# A helical minibinder against a glutaredoxin domain

The starting design is an 81-residue minibinder that lays its first and fourth helices against a glutaredoxin domain-containing protein from Rhabditina.

Target sequence: MGGVTSKVNVDVVQEQVKKDPVVMYTKNSCTFCNKAKDLFSDVKVAYKEVNLDSLKEAQPQDYLGIVNGLVYTTRQTSVPQIFICGRFVGGFTELEALRNAGHLFEAIAQCTGENAPQE

Starting binder sequence: PSEDEELEQLKEILITILKQDAGLDEEQAEDIIEFIEENPDNPEEVIAEVASLFNEDSFFSDQLIEVVLAFMEALKERQEQ

Predicted complex (target, then binder):
């Protein structure tokens, strides 16, 4: 029975965050999103970006259910929202703390099966 | 998800938005939910009251109206069964 869009798409979010080792949800004009991107660039970690503004424009009928599924999954209303190996890490502050504690590459390795690039 | 499951998910999402973007505690957020539940046929009044809880700098406010309307629609569908 296609054609009826769920108002809360938890399963879509869960599948999306498992497809890549690092998945980050963003919006336009987001300072902490840019800081997270800079952090990933500095440590040479690839990530899948899901820009919610682009999603709203491209898939307006699916947008509400996906964003609601995201908020229900993470219990957070702000961006960035960062997943590593399907597990929610948090936003920029939590990502930075993970990097500074020396655990970022360990977290990524849990689903890649090999050590991430070392500095 | 079932219609009852989706209704509960929407309720939890609204509570999350109220707590994080409007700064309410749990009891205050639940009072707002009760207000919405008691006014299912008056979406303009509900939206006006709920929106007054947020300042214009709230990050998530552009989605708030859509979530409130989705919750109210789900409530009306349950009540009509």
């Amino acid at each position: 029975m296609g054609g009826v869009t769920s108002k809360v798409n938890v399963d879509v979010v869960q599948e999306q965050v498992k497809k890549d080792p690092v998945v980050m949800y963003t919006k336009n004009s987001c300072t902490f999103c840019n800081k997270a991107k800079d952090l990933f660039s500095d440590v040479k970690v690839a990530y899948k970006e899901v820009n919610l503004d682009s999603l709203k424009e491209a898939q307006p009928q699916d947008y509400l259910g996906i964003v609601n599924g995201l908020v229900y999954t993470t219990r957070q209303t702000s961006v960035p929202q960062i997943f590593i190996c399907g597990r929610f890490v948090g936003g920029f502050t939590e990502l930075e703390a993970l990097r500074n504690a020396g655990h970022l590459f360990e977290a990524i390795a849990q689903c890649t099966g090999e050590n991430a690039p070392q500095e | 998800p079932s219609e009852d499951e989706e209704l509960e998910q929407l309720k939890e999402i609204l509570i999350t938005i109220l707590k994080q973007d409007a700064g309410l505690d749990e009891e205050q957020a639940e009072d707002i939910i009760e207000f919405i539940e008691e006014n299912p046929d008056n979406p303009e009044e509900v939206i006006a009251e709920v929106a007054s809880l947020f300042n214009e700098d709230s990050f998530f406010s552009d989605q708030l109206i859509e979530v409130v309307l989705a919750f109210m629609e789900a409530l009306k569908e349950r009540q009509e069964q």

All structures and binding outcomes here are computed predictions, with no experiment behind them.

Along binder helix 1, Glu6 and Leu10 meet the target loop from Ser6 to Val8. The binder's Gln9, Glu12, Ile13 and Thr16 cover target Val8, Asn68, Val71, Tyr72 and Arg75, and its Gln20 and Asp21 hydrogen-bond to the loop containing target Thr77. From helix 4, binder Phe59 reaches target Lys27, while the binder's Phe60, Gln63 and Glu66 rest on the target helix bearing Leu64, Val67 and Asn68.

## Helix 1 and the target loops

The first mutant changes binder Gln9 to Met and Gln20 to Trp. What these edits do to predicted binding is leave it about as it is. Met9 lies against target Val8 and Tyr72, as the glutamine does. Trp20 keeps the hydrogen bond to the backbone of target Arg75 and trades those to Thr77 for packing against Gln76 and Thr77, perhaps an even exchange. Neither edit is kept.

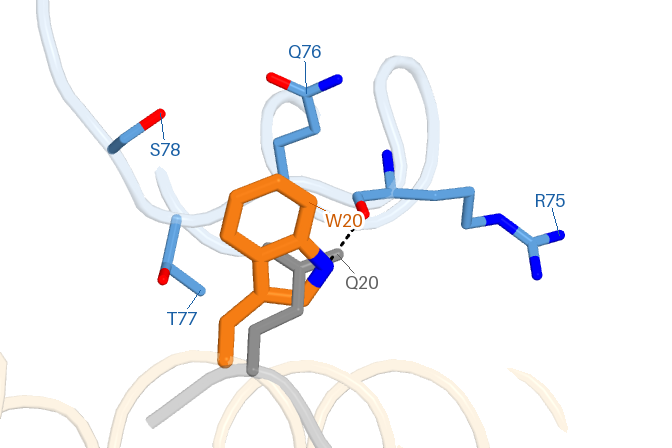
Binder Gln20 to Trp beside target Arg75, Gln76 and Thr77, with the old side chain gray, the new one orange and target residues blue. Each close-up shows one of several predicted models, with close polar atoms joined by dashes; some don't hold up in repeat predictions, and the text doesn't count them.

With Glu6 to Arg and Leu10 to Phe, the binder is a far weaker predicted hit than the starting design. Binder Glu6 hydrogen-bonds to target Ser6 and the Lys7 backbone, whereas Arg6 finds no stable partner. Phe10 retains the leucine's contacts with target Lys7 and Val8. A positive charge beside the lysine may be unfavorable, though the bulkier ring could also contribute.

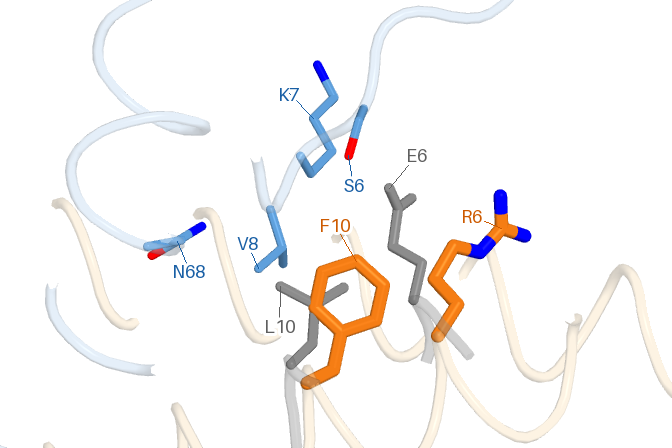
Binder Glu6 to Arg and Leu10 to Phe, with target Ser6, Lys7 and Val8.

## Helix 4 and the target helix

If binder Gln20 is changed to Asp and Phe60 to Tyr, the design is predicted to bind far worse. Asp20 loses the hydrogen bonds to target Arg75 and Thr77 and only grazes that loop. Tyr60 still meets target Thr77 but gives up Val67 and Val71, a nonpolar surface that may suit its hydroxyl poorly. Either loss could account for the decline.

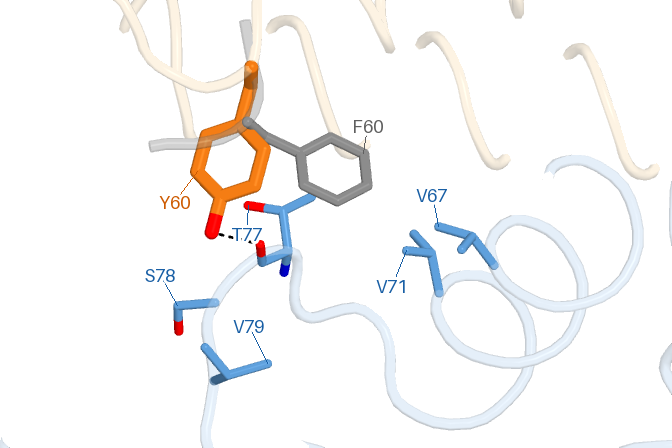
Binder Phe60 to Tyr, with target Val67, Val71 and Thr77.

The modelled effect of binder Gln63 to Phe and Val67 to Phe is a reduction in binding. Phe63 gives up a hydrogen bond to target Asn68 and spreads over a patch including Leu52, Val71 and Val79. Phe67 meets target Asn68, Val71 and Tyr72, where the valine makes little contact. The binder also shifts, and its Glu6 lets go of target Ser6 and Lys7, suggesting that the rings fit only at a cost elsewhere.

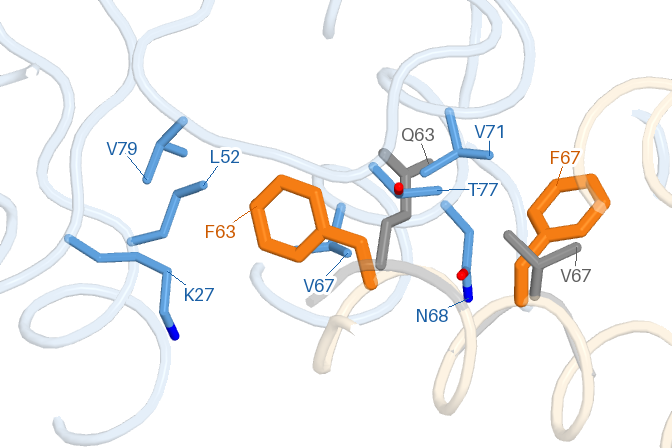
Binder Gln63 to Phe and Val67 to Phe near target Leu52, Asn68 and Val71, with the old binder overlaid on the new pose.

## Along the face of helix 1

For binder Gln9 to Thr with Asp21 to Gln, the predicted change in binding is a large decrease. In the starting design, Gln9 rests on target Val8 and Tyr72, and Asp21 hydrogen-bonds to target Thr77. The mutant cannot be placed reliably on the target, so there are no new contacts to show which edit is responsible.

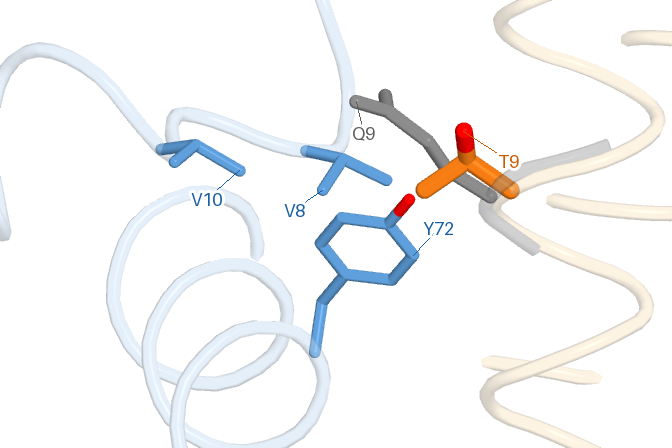
Binder Gln9 to Thr, with target Val8, Val10 and Tyr72.

Carrying Gln20 to Asn alone, the binder is expected to attach more firmly, and this becomes the best design so far. The amide, now on a side chain one carbon shorter, keeps the hydrogen bond to the target Arg75 backbone and drops those to Thr77. The contacts do not explain the gain, although a shorter side chain may have less freedom to lose on binding.

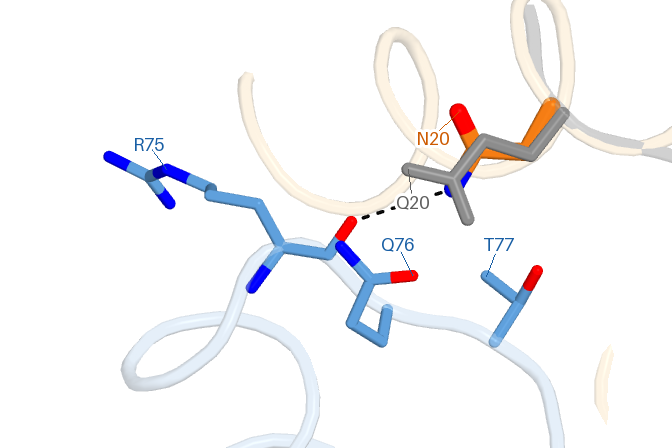
Binder Gln20 to Asn, with target Arg75, Gln76 and Thr77.

On this Asn20 design, changing binder Glu6 to Leu and Ile17 to Thr weakens predicted binding. Leu6 touches target Val8, but its hydrocarbon side chain cannot replace the glutamate's hydrogen bonds to target Ser6 and Lys7. Binder residue 17 only brushes target Thr77 in either form. The contacts point toward position 6, without ruling out an effect of Thr17 within the binder.

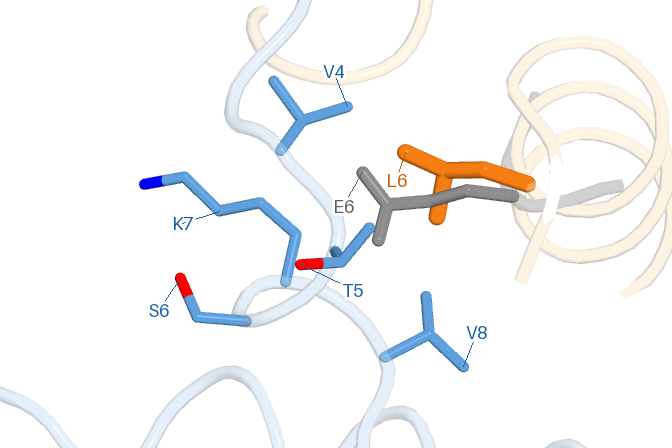
Binder Glu6 to Leu, with the target stretch from Val4 to Val8.

## The center, around target Asn68 and Val71

With Thr16 to Ile and Val67 to Thr, the binder is a stronger predicted hit than the best design so far, and both edits are carried forward. Ile16 covers the same target residues, Val71 and Arg75, with a larger nonpolar surface. Binder Thr67 turns a glancing contact with target Asn68 into a hydrogen bond while adding no bulk. Each seems to match its surroundings, but their contributions cannot be separated.

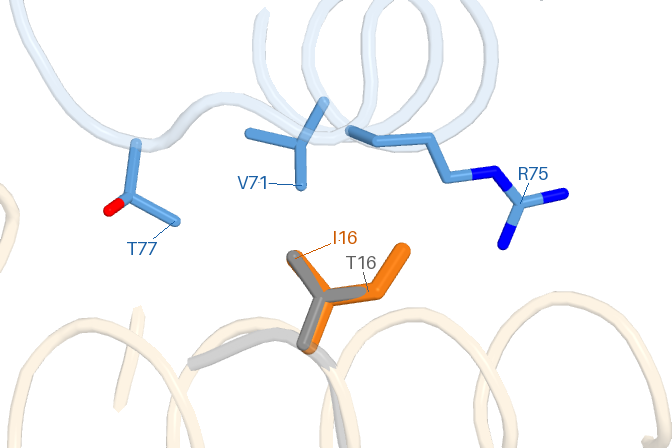
Binder Thr16 to Ile, with target Val71, Arg75 and Thr77.

If binder Ile13 is changed to Val and Phe60 to Met, the design is predicted to bind better, and both edits are retained. Val13 keeps target Val8, Asn68 and Tyr72 but leaves Val71. Met60 keeps target Thr77 but leaves Leu52 and Val67, which the phenylalanine touches in the preceding design.

Elsewhere, binder Gln63 gains a hydrogen bond to the target Leu64 backbone, binder Glu6 loses its bond to the target Lys7 backbone, and binder Asp62 loses a salt bridge to target Lys56. The slimmer side chains may let the helices settle more comfortably, though neither edit can be credited alone.

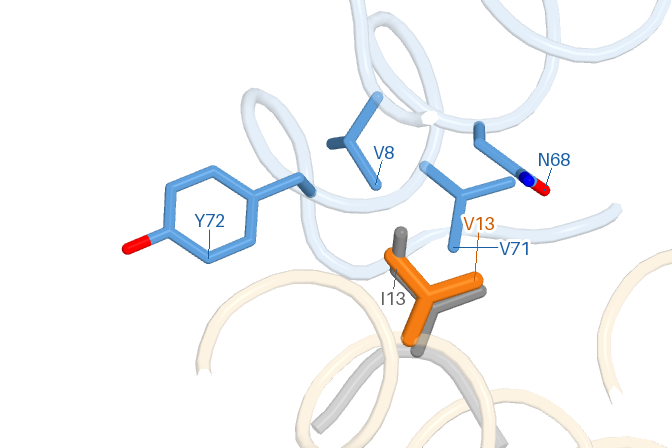
Binder Ile13 to Val, with target Val8, Asn68, Val71 and Tyr72.

Judged against this new best design, the computed effect of binder Gln63 to Ser is a reduction in binding. The glutamine lies across target Val67 and hydrogen-bonds to both Asn68 and the Leu64 backbone. Serine is also polar but appears too short, and it scarcely reaches the helix. Contacts regained by binder Glu6 and Phe59 do not make up the difference.

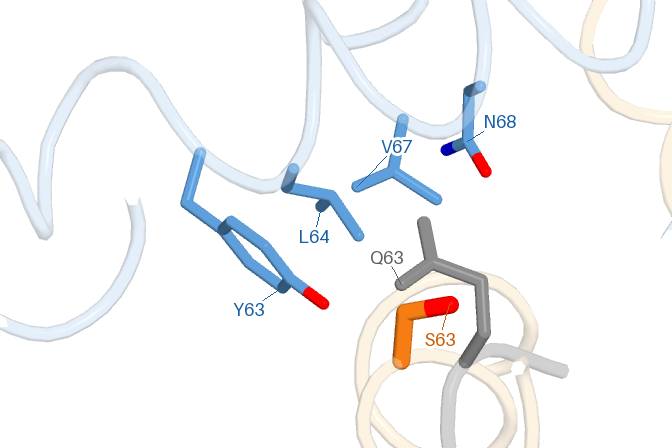
Binder Gln63 to Ser, with target Tyr63, Leu64, Val67 and Asn68.

## The patch at target Val8 and Tyr72

For binder Gln9 to Met with Asp62 to Glu, essentially no change in binding is predicted. Met9 preserves the packing against target Val8 and Tyr72. The longer Glu62 forms a salt bridge with target Lys56, where the aspartate has no lasting contact. Such a pair may do little more than repay the cost of shedding water.

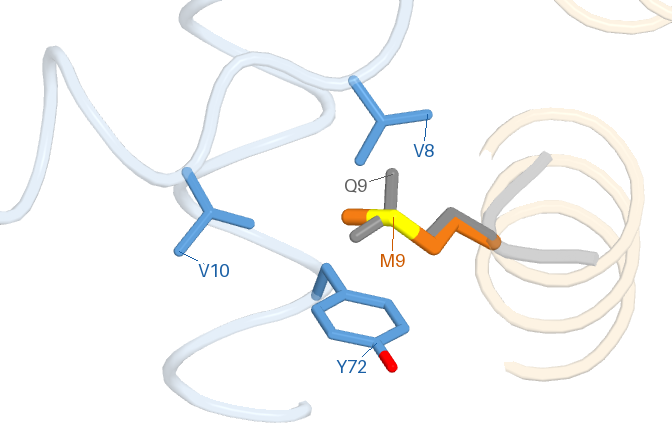
Binder Gln9 to Met, with target Val8, Val10 and Tyr72.

Carrying only Gln9 to Met, the binder is expected to attach about as firmly as the best design so far. Both side chains are long and flexible, and both lie on target Val8 and Tyr72. With the edit isolated, it appears that the glutamine's amide offers no particular advantage here.

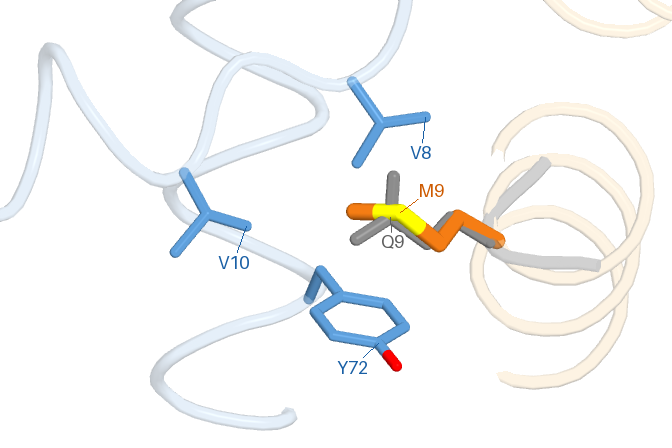
Binder Gln9 to Met beside target Val8, Val10 and Tyr72.

Pairing binder Gln9 to Met with Glu34 to Gln leaves predicted binding much as it is. Met9 now touches target Val10 as well as Val8 and Tyr72, to no evident benefit. Residue 34, on binder helix 2, has no steady partner on the target as either acid or amide. None of these Met9 mutants is carried forward.

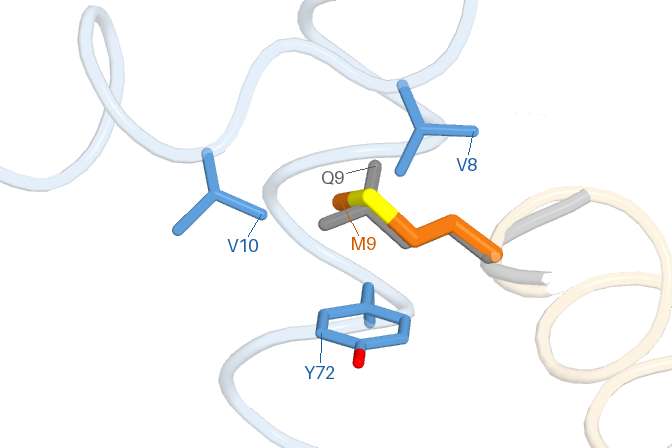
Target Val8, Val10 and Tyr72 around the binder edit Gln9 to Met.

With Glu12 to Trp and Val13 to Tyr, the binder is a far weaker predicted hit. Binder Glu12 packs against target Tyr72 and forms a salt bridge with Arg75, while binder Val13 nestles among target Val8, Asn68 and Tyr72. The mutant yields no dependable binding arrangement. Crowding by the rings and loss of the charge pair are both plausible causes.

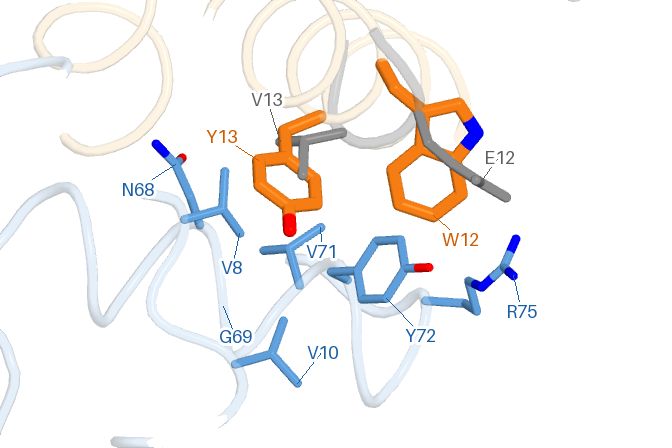
Binder Glu12 to Trp and Val13 to Tyr, with target Val8, Asn68, Tyr72 and Arg75.

## Around the target loop from Arg75 to Thr77

If binder Asn20 is changed to Ser, the design is predicted to bind worse. The asparagine bonds to the target Arg75 backbone and leans on Thr77, whereas serine bonds only to Thr77. This suggests that the Arg75 backbone is the more valuable partner, consistent with Gln, Trp and Asn all reaching it while Asp and Ser do not.

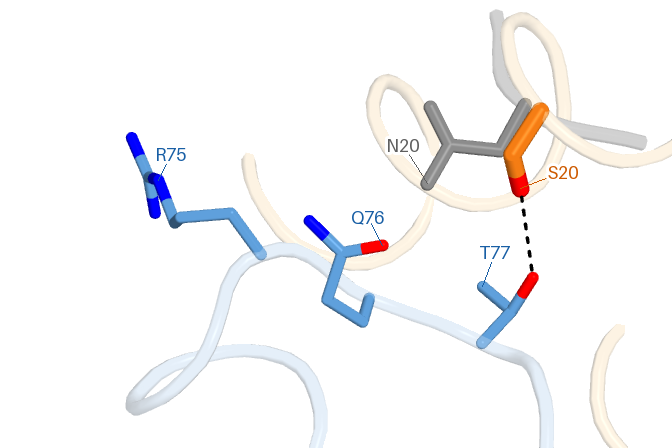
Binder Asn20 to Ser, with target Arg75, Gln76 and Thr77.

The modelled effect of binder Gln9 to Leu with Ile16 to Ala is a large reduction in binding. Leu9 maintains contact with target Val8 and Tyr72, but Ala16 keeps only target Arg75 and loses Val71. Binder Leu10 also leaves target Lys7, while binder Ile17 gains target Thr77. Lost nonpolar cover over Val71 is a likely cause, although Leu9 is not tested alone.

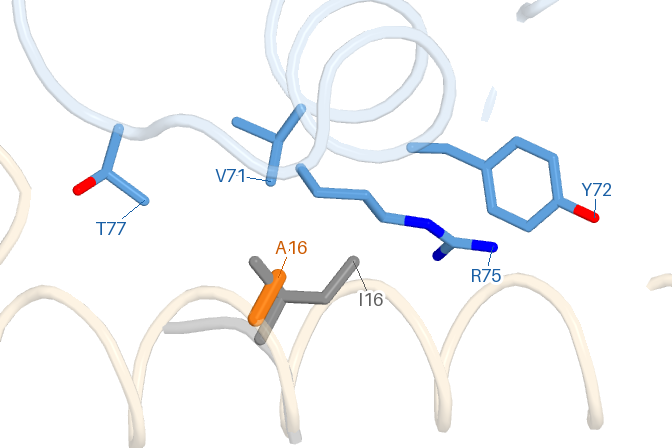
Binder Ile16 to Ala, with target Val71, Tyr72 and Arg75.

For binder Asp21 to Glu, the predicted change in binding is negligible. The longer acid keeps the hydrogen bond to target Thr77 and adds packing there, and binder Asn20 gains a bond to the same threonine. The site seems to accept either length of acid, and Asp21 stays.

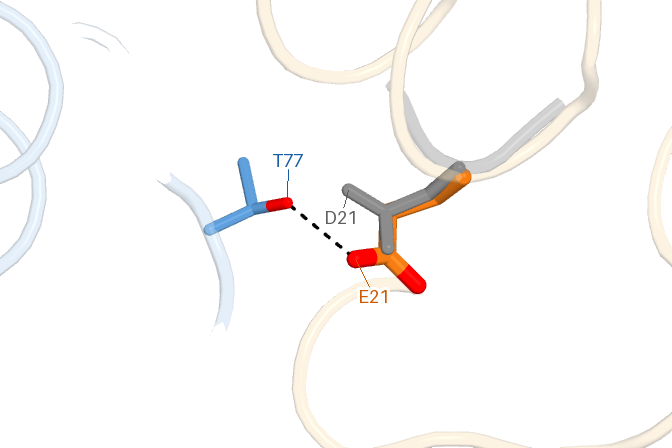
Binder Asp21 to Glu, with target Thr77.

## Beside target Lys7 and Leu64

Carrying Glu6 to Gln and Glu66 to Pro, the binder is expected to attach less firmly. Gln6 still meets target Lys7, adding a bond to its backbone and contact with Ser6, and Pro66 still rests on target Leu64. Binder Phe59 and Asp62 gain contacts too, so the interface does not explain the decline. Proline lacks a backbone amide hydrogen and may disturb helix 4, though removing the two negative charges could also matter.

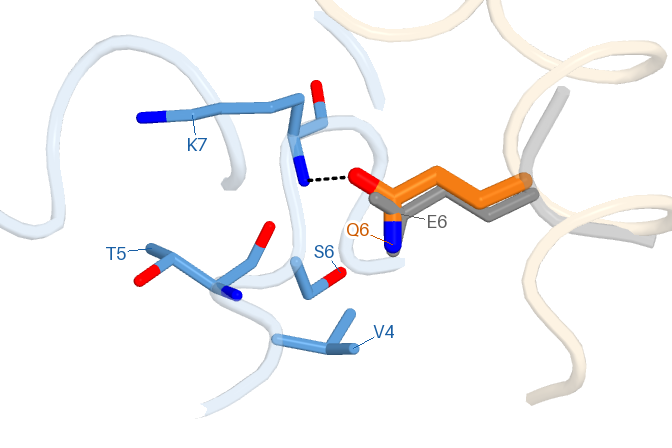
Binder Glu6 to Gln, with target Val4, Thr5, Ser6 and Lys7.

## The whole interface

The best design overall carries Ile13 to Val, Thr16 to Ile, Gln20 to Asn, Phe60 to Met and Val67 to Thr. It is predicted to bind far better than the start, through a confidently modelled interface.

Final binder sequence: PSEDEELEQLKEVLIIILKNDAGLDEEQAEDIIEFIEENPDNPEEVIAEVASLFNEDSFMSDQLIETVLAFMEALKERQEQ

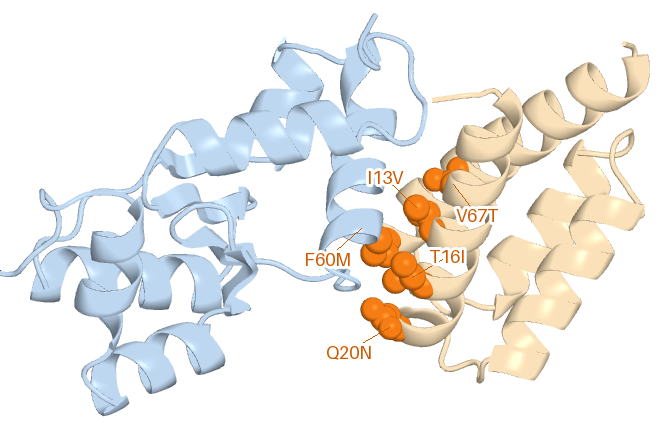
The final complex, with the target pale blue, the binder pale orange and side chains that differ from the start as orange spheres.

The predictions favor moderately sized nonpolar side chains at the center: binder Val13 against target Val8 and Tyr72, binder Ile16 over target Val71, and binder Met60 on target Thr77. Around these they favor polar groups of suitable reach, with binder Asn20 bonding to the target Arg75 backbone and binder Gln63 and Thr67 bonding to target Asn68. Single edits support the choices at positions 20 and 63, while the others rest on paired edits.

The best design also retains acids at binder positions 6, 12 and 21, facing target Lys7, Arg75 and Thr77 respectively. Binder position 9 accepts Gln or Met, and position 21 accepts Asp or Glu. The predictions disfavor serine at binder positions 20 and 63. Less certainly, since the edits come in pairs, they argue against aromatic rings at 12 and 13 or at 63 and 67, Arg or Leu at 6, Ala at 16, Asp at 20, Tyr at 60, Thr at 9 with Gln at 21, and proline within helix 4.